Scientist: The target is a putative HIT domain protein from Betaproteobacteria, with this sequence: MTPPCPLCHPENEDVLLQNEHLRVIAVHNEPNAPAFCRVIWQRHVAEMTDLLPAERQELMDMVYRVEAAMRQVLRPVKINLASLGNVVPHLHWHVIARFKNDANFPAPIWAAAQREAGMALPENWAQQVKTLLQAV

The starting design is a 70-residue minibinder: GISPELEEHVRTLGELAAEQVYNQGVPLEEFKRALQRTTKNFKATPAEKAEAKALFDKIYEEKLAKLKAQ

Predicted complex (target, then binder):
């Protein structure tokens, strides 16, 4: 029996913005990625090309809004954007703030850690992103 | 009074405005426009907008004073 999709049946998400088509969450349970959001399409589809062109535009526009908010709040050296989905094949985009002293830089956050992360984030960075996203 | 959710956004905007005006020179007007959009999105009444503005100003000035004292 396949386990139920955790993105269709979420538990304890920190939701920053949501509407009928998508939601944005802050991810707090990734020890090597200190500032990390996901943009999740509500309907269970696997791939971007399963969406209508207007739906693709809506999703990517939200990814860009999240990137912009995270850049303003966190001032990272880089944002990484990645869809992936091999473990959970429910369409979502990762938006990840990267810092030179994070655990993996310059490698992807899913690689083996190269160091103990040495940065402090603003205590309420997720609320700051949420507020900026909702002030449009 | 304004809802707890709106209040939390207003407090957050005030603190962020103070930090970015002080540290990066971002014009305060950007945050005042963000406040206007926030209150519009919450469908705030005129009384609630006035309350939100007063709270924003209070939080902004308090945070700015703390930053200058560092």
């Amino acid at each position: 029996m396949t386990p139920p999709c955790p993105l269709c049946h979420p538990e304890n998400e920190d939701v920053l913005l949501q509407n009928e088509h998508l939601r944005v969450i802050a991810v707090h349970n990734e020890p090597n990625a200190p500032a990390f959001c996901r943009v999740i399409w509500q309907r269970h589809v696997a791939e971007m090309t399963d969406l209508l062109p207007a739906e693709r535009q809506e999703l990517m526009d939200m990814v860009y809004r999240v990137e912009a908010a995270m850049r303003q709040v966190l001032r990272p050296v880089k944002i990484n954007l990645a869809s992936l989905g091999n473990v959970v094949p429910h369409l979502h985009w990762h938006v990840i703030a990267r810092f030179k002293n994070d655990a993996n830089f310059p490698a992807p956050i899913w690689a083996a850690a190269q160091r103990e992360a040495g940065m402090a984030l603003p205590e309420n960075w997720a609320q700051q992103v949420k507020t900026l996203l909702q002030a449009v | 009074g304004i809802s707890p959710e709106l209040e939390e956004h207003v407090r957050t905007l005030g603190e962020l405005a103070a930090e970015q005006v002080y540290n990066q020179g971002v014009p305060l007007e950007e945050f005042k426009r963000a406040l206007q959009r926030t209150t519009k999105n919450f469908k705030a009444t005129p009384a609630e907008k006035a309350e939100a503005k007063a709270l924003f100003d209070k939080i902004y000035e308090e945070k700015l004073a703390k930053l200058k004292a560092q």

Where do the two meet?

Colleague: The structures and binding effects here are all computed predictions, not laboratory measurements. The site is mainly a target helix running from Gln127 to Ala135, plus Val136 just beyond it and a neighboring patch at Gln72 and Arg75. The binder's first helix lays Glu8, His9, Thr12, Leu13 and Leu16 along that target helix, while its Gln20 and Gln24 reach the patch. From the binder's second helix, Arg37 and Asn41 hydrogen-bond to the backbone at the end of the target chain.

Scientist: For the first round, does Q24E leave the binder's affinity intact?

Colleague: Yes, predicted affinity is about the same. Binder Gln24 rests against target Arg75, and glutamate keeps that contact while adding a salt bridge. The charge pair may only repay the cost of drawing both groups away from water. The starting design remains the parent sequence, the best so far and the one we edit next.

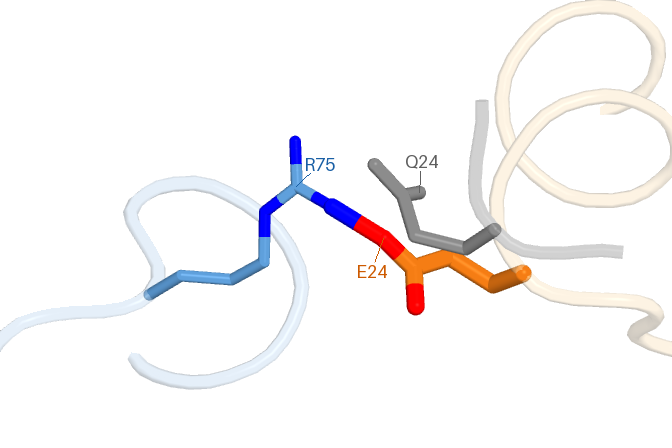
Q24E beside target Arg75, with the old side chain in gray, the new one in orange and the target in blue. Dashes in these pictures mark polar contacts in a single prediction; only those that persist from model to model count as bonds in the text.

Scientist: If the binder carried L13K, would its binding get stronger?

Colleague: No, it is predicted to weaken greatly. Binder Leu13 lies against target Thr131, and with lysine there is no reliable bound arrangement. A charge is probably costly where a nonpolar side chain meets the target helix. Leu13 stays.

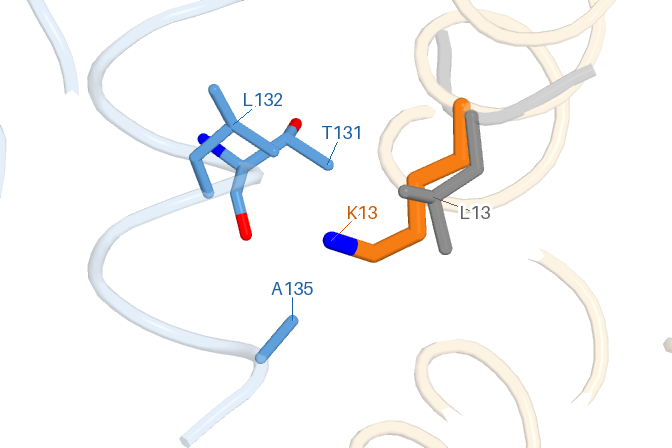
L13K laid onto the parent sequence's pose, with target Thr131, Leu132 and Ala135.

Scientist: Does H9L reduce the binder's affinity for the target?

Colleague: Yes, predicted affinity falls sharply. Binder His9 touches target Lys130 and Thr131 and hydrogen-bonds to Thr131 and Gln134. The leucine variant cannot be placed with confidence, perhaps because its side chain makes no hydrogen bonds among these polar neighbors. The edit is dropped.

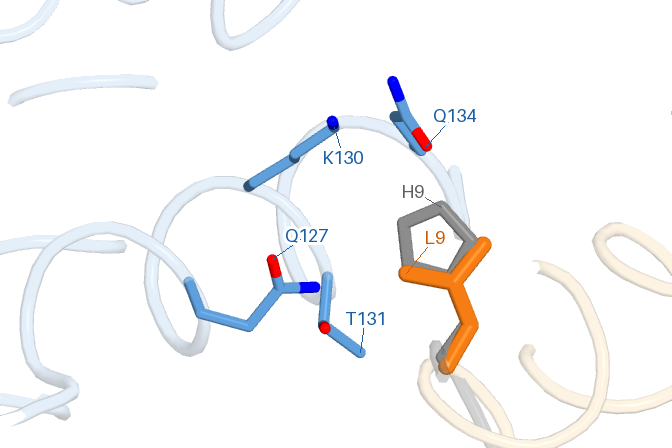
H9L with target Gln127, Lys130, Thr131 and Gln134.

Scientist: How does Q24Y look for binding?

Colleague: Very promising: predicted binding improves greatly. Like the glutamine, binder Tyr24 leans on target Arg75, but its ring plausibly gives the flat, charged end of arginine a broader partner. Elsewhere, binder Glu19 gains a hydrogen bond to target Gln128, and binder Gln20 trades its bond to the target's Gln72 side chain for one to Arg75. Binder His9 now packs against target Gln134 instead of hydrogen-bonding to it. Q24Y enters the parent sequence.

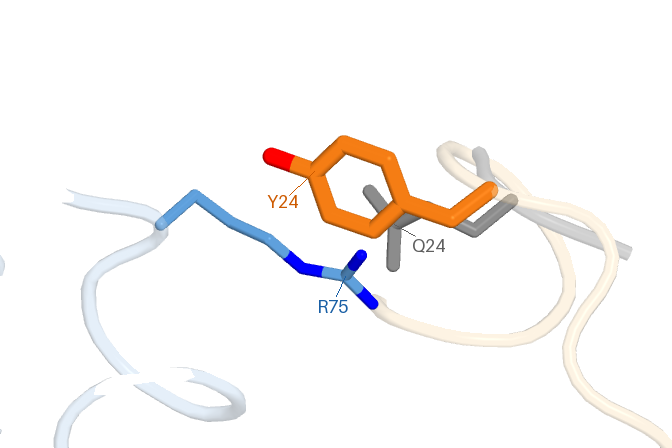
Q24Y beside target Arg75.

Scientist: L13F: keep or toss, binding-wise?

Colleague: Toss; computed binding is much worse. Binder Leu13 fits against target Thr131, whereas phenylalanine leaves the complex uncertain. Being hydrophobic is evidently not enough, and the rigid ring may be too bulky for the space.

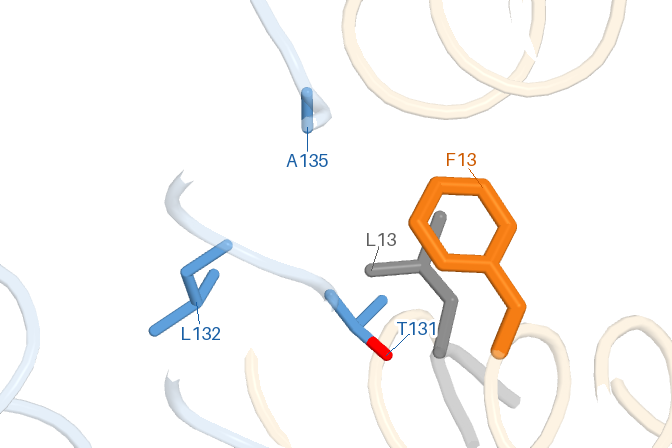
L13F with target Thr131, Leu132 and Ala135.

Scientist: Does E19Y leave affinity intact?

Colleague: Yes, it is essentially intact in the prediction. Binder Glu19 hydrogen-bonds to target Gln128, while tyrosine finds no lasting partner. A bond from binder Glu30 to target Gln72 also disappears, which suggests that neither bond contributes much. With no gain, the parent sequence keeps Glu19.

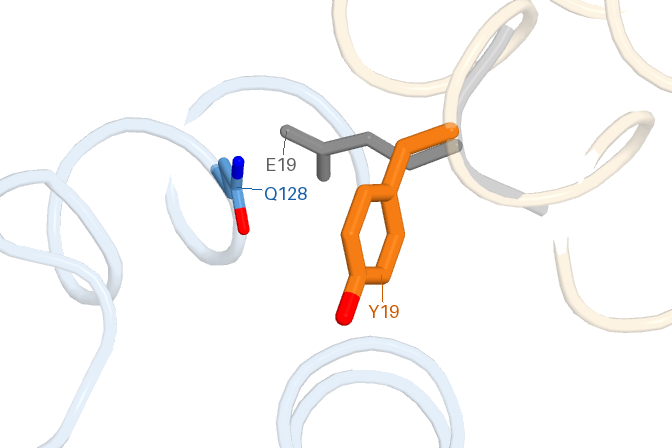
E19Y beside target Gln128.

Scientist: With E8H, would binding get stronger?

Colleague: No, it is expected to become far weaker. Binder Glu8, on the first helix, sits against target Gln127, and the histidine variant has no dependable placement. That modest contact does not explain so large a loss, though glutamate's charge or its preference for helices could matter. Glu8 stays.

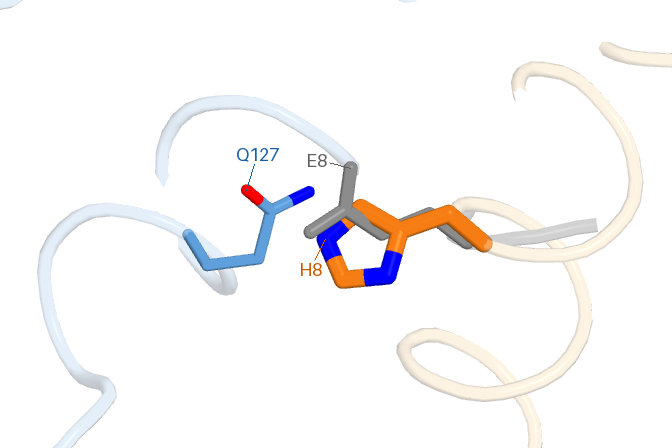
E8H beside target Gln127.

Scientist: Does A34I reduce affinity?

Colleague: Yes, it reduces the modelled affinity. Binder Ala34, on the second helix, only grazes target Ala135. Isoleucine reaches target Leu132, and binder Leu16 picks up target Val73, but binder His9 loses contact with target Lys130. The branched side chain may nudge the helices into a poorer overall fit. The edit is not carried forward.

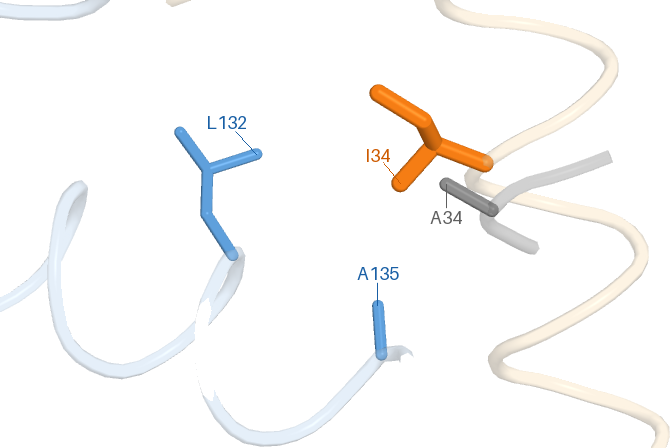
A34I with target Leu132 and Ala135.

Scientist: How does H9A look in the next round?

Colleague: Poor; predicted binding deteriorates. Binder His9 contacts target Lys130, Thr131 and Gln134, with a hydrogen bond to Thr131. Alanine scarcely reaches Thr131 and Gln134, so the loss probably reflects both the missing bond and the missing surface. The penalty is milder than with leucine, perhaps because a small group is easier to accommodate. His9 stays.

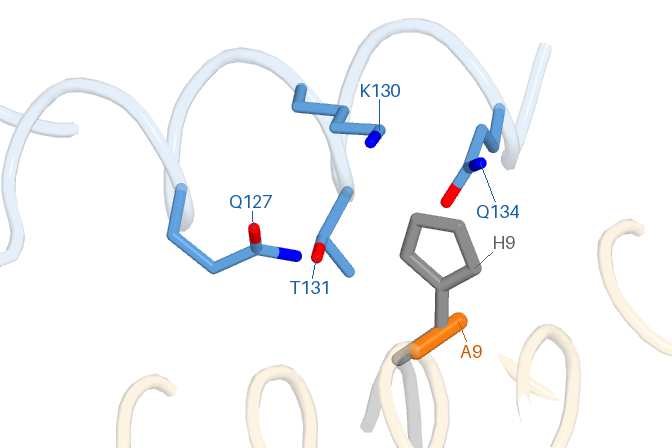
H9A with target Gln127, Lys130, Thr131 and Gln134.

Scientist: Keep or toss R37I?

Colleague: Toss; binding is predicted to worsen severely. Binder Arg37 lies against target Ala135 and Val136 and hydrogen-bonds to the Ala135 backbone. With isoleucine, no convincing complex emerges. It has neither arginine's reach nor its ability to donate a side-chain hydrogen bond, and this end of the target likely calls for both.

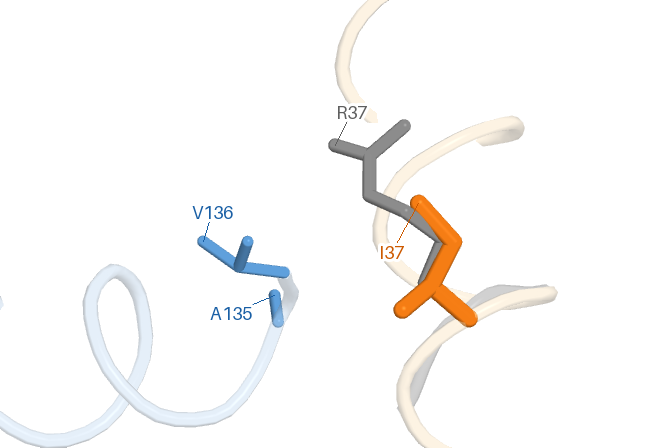
R37I laid onto the parent sequence's pose, with target Ala135 and Val136.

Scientist: Does F31A leave the binder's affinity intact?

Colleague: No, computed affinity drops steeply. Binder Phe31 only brushes target Gln72, yet the alanine variant has no trustworthy bound position. Direct contact hardly accounts for that. The ring may instead brace the binder's helices, holding other residues where they meet the target. Phe31 is retained.

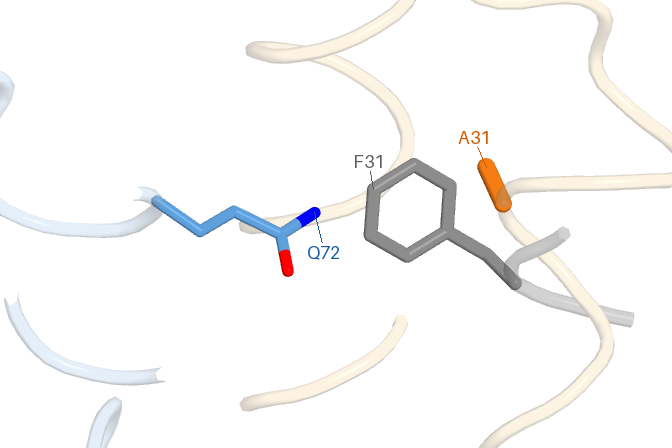
F31A laid onto the parent sequence's pose, with target Gln72.

Scientist: If the binder carried A34K, would it bind more strongly?

Colleague: Yes, it is predicted to. Where binder Ala34 hardly meets target Ala135, lysine packs against both Leu132 and Ala135. Isoleucine also reaches Leu132 and fares worse, so that contact alone is not the explanation. Lysine's flexible chain may cover the nonpolar patch while leaving its charge in water. A34K joins Q24Y in the parent sequence.

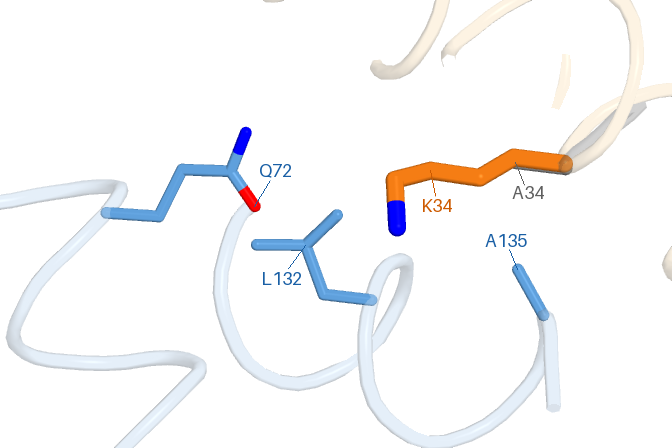
A34K with target Gln72, Leu132 and Ala135.

Scientist: Does L13S reduce affinity for the target?

Colleague: Yes, the predicted reduction is large. Serine is probably too small and polar to replace binder Leu13 against target Thr131, and the binder's placement becomes uncertain. Together with lysine and phenylalanine, this suggests that both size and nonpolar character matter here. Leucine remains.

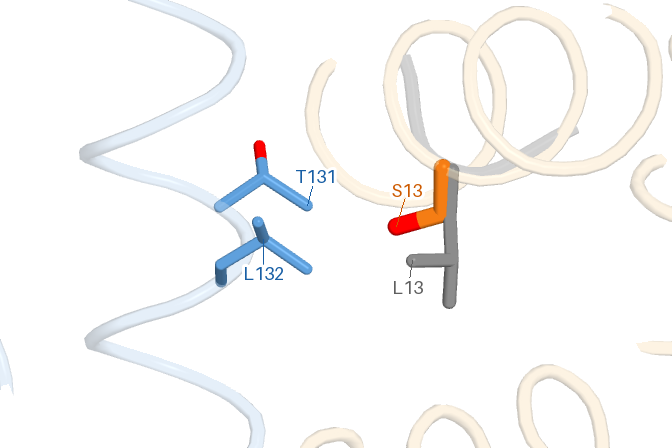
L13S laid onto the parent sequence's pose, with target Thr131 and Leu132.

Scientist: How does T38L look for binding?

Colleague: Promising: modelled binding improves. Binder Thr38, on the second helix, touches target Gln134 and hydrogen-bonds to it. Leucine gives up the bond and covers both Gln134 and Ala135. Meanwhile, binder Lys34 and Arg37 stop packing against target Ala135, and binder Phe42 leaves target Gln134. A better nonpolar fit, perhaps helped by leucine's stronger helix preference, seems to outweigh those losses. T38L goes into the parent sequence.

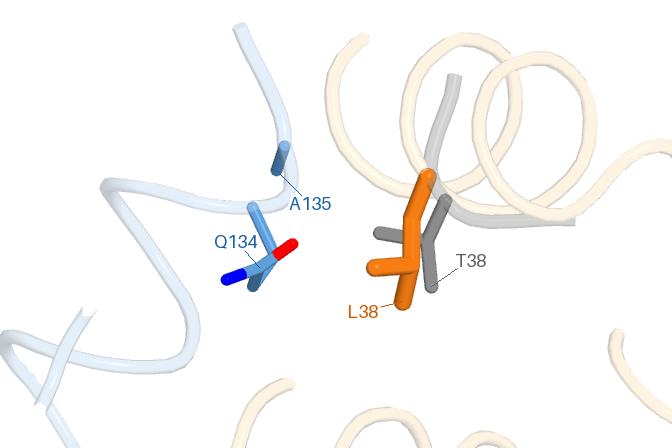
T38L with target Gln134 and Ala135.

Scientist: K34E: keep or toss?

Colleague: Toss; predicted binding worsens. Both side chains lie against target Leu132. With glutamate, binder Leu16 gains contact with target Val73 and Gln128, and binder Phe31 with target Gln72, while binder Arg37 loses target Val136. These shifts give no clear explanation. The negative charge may be unwelcome near the carboxylate that ends the modelled target chain, or the shorter side chain may cover the patch less well.

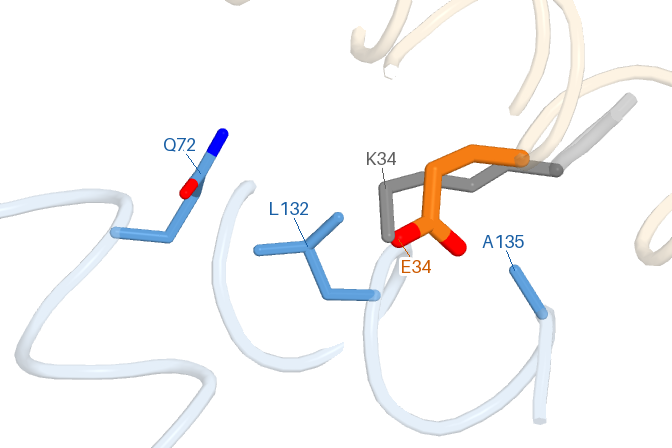
K34E with target Gln72, Leu132 and Ala135.

Scientist: Does H9E leave affinity intact?

Colleague: No, expected affinity drops a long way. Binder His9 nestles among target Lys130, Thr131 and Gln134, while the glutamate variant has no reliable binding geometry, despite the nearby positive charge of Lys130. Since leucine and alanine also lose ground, histidine's combination of a flat ring and a hydrogen bond to Thr131 probably matters. The parent sequence is unchanged.

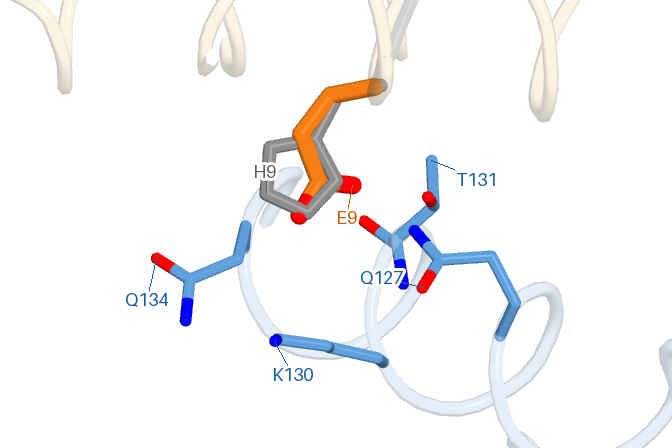
H9E laid onto the parent sequence's pose, with target Gln127, Lys130, Thr131 and Gln134.

Scientist: Which design ranks best overall?

Colleague: The one carrying Q24Y, A34K and T38L: GISPELEEHVRTLGELAAEQVYNYGVPLEEFKRKLQRLTKNFKATPAEKAEAKALFDKIYEEKLAKLKAQ

Its interface is modelled with confidence, and its predicted binding is far better than that of the starting design.

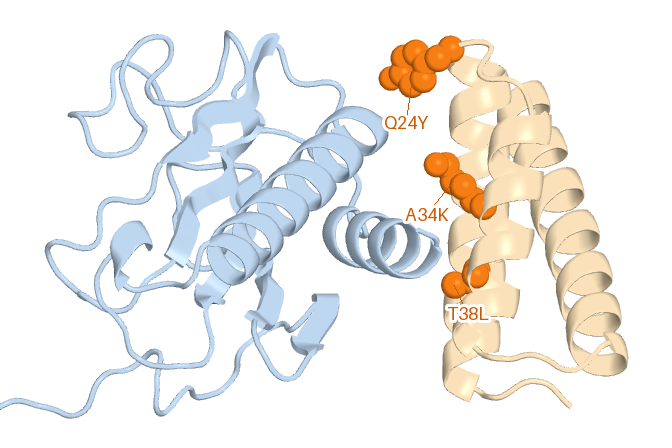
The whole final complex, with the target in pale blue, the binder in pale orange and the Q24Y, A34K and T38L side chains as orange spheres.

Scientist: So what does this target want from a binder?

Colleague: Along the target helix, the predictions favor binder His9 and Leu13 against target Thr131, with binder Glu8 beside target Gln127. On the binder's second helix, they favor Arg37 for bonding to the target backbone and Phe31, probably for internal support. Binder Thr12, Leu16, Gln20, Glu30 and Asn41 also make contacts, but no round tests them directly.

The predicted gains come from side chains that offer more packing surface: an aromatic ring at binder position 24 against target Arg75, a long, flexible lysine at 34 over target Leu132, and a leucine at 38 against target Gln134 and Ala135. Binder position 19 accepts either glutamate or tyrosine.

In the binder, the predictions argue against lysine, a bulky ring or a small polar group at 13, leucine, alanine or glutamate at 9, and isoleucine or glutamate at 34. They also disfavor histidine at 8 and trimming Phe31 or Arg37. An added contact need not improve predicted binding, and a residue that scarcely meets the target may still be one to preserve.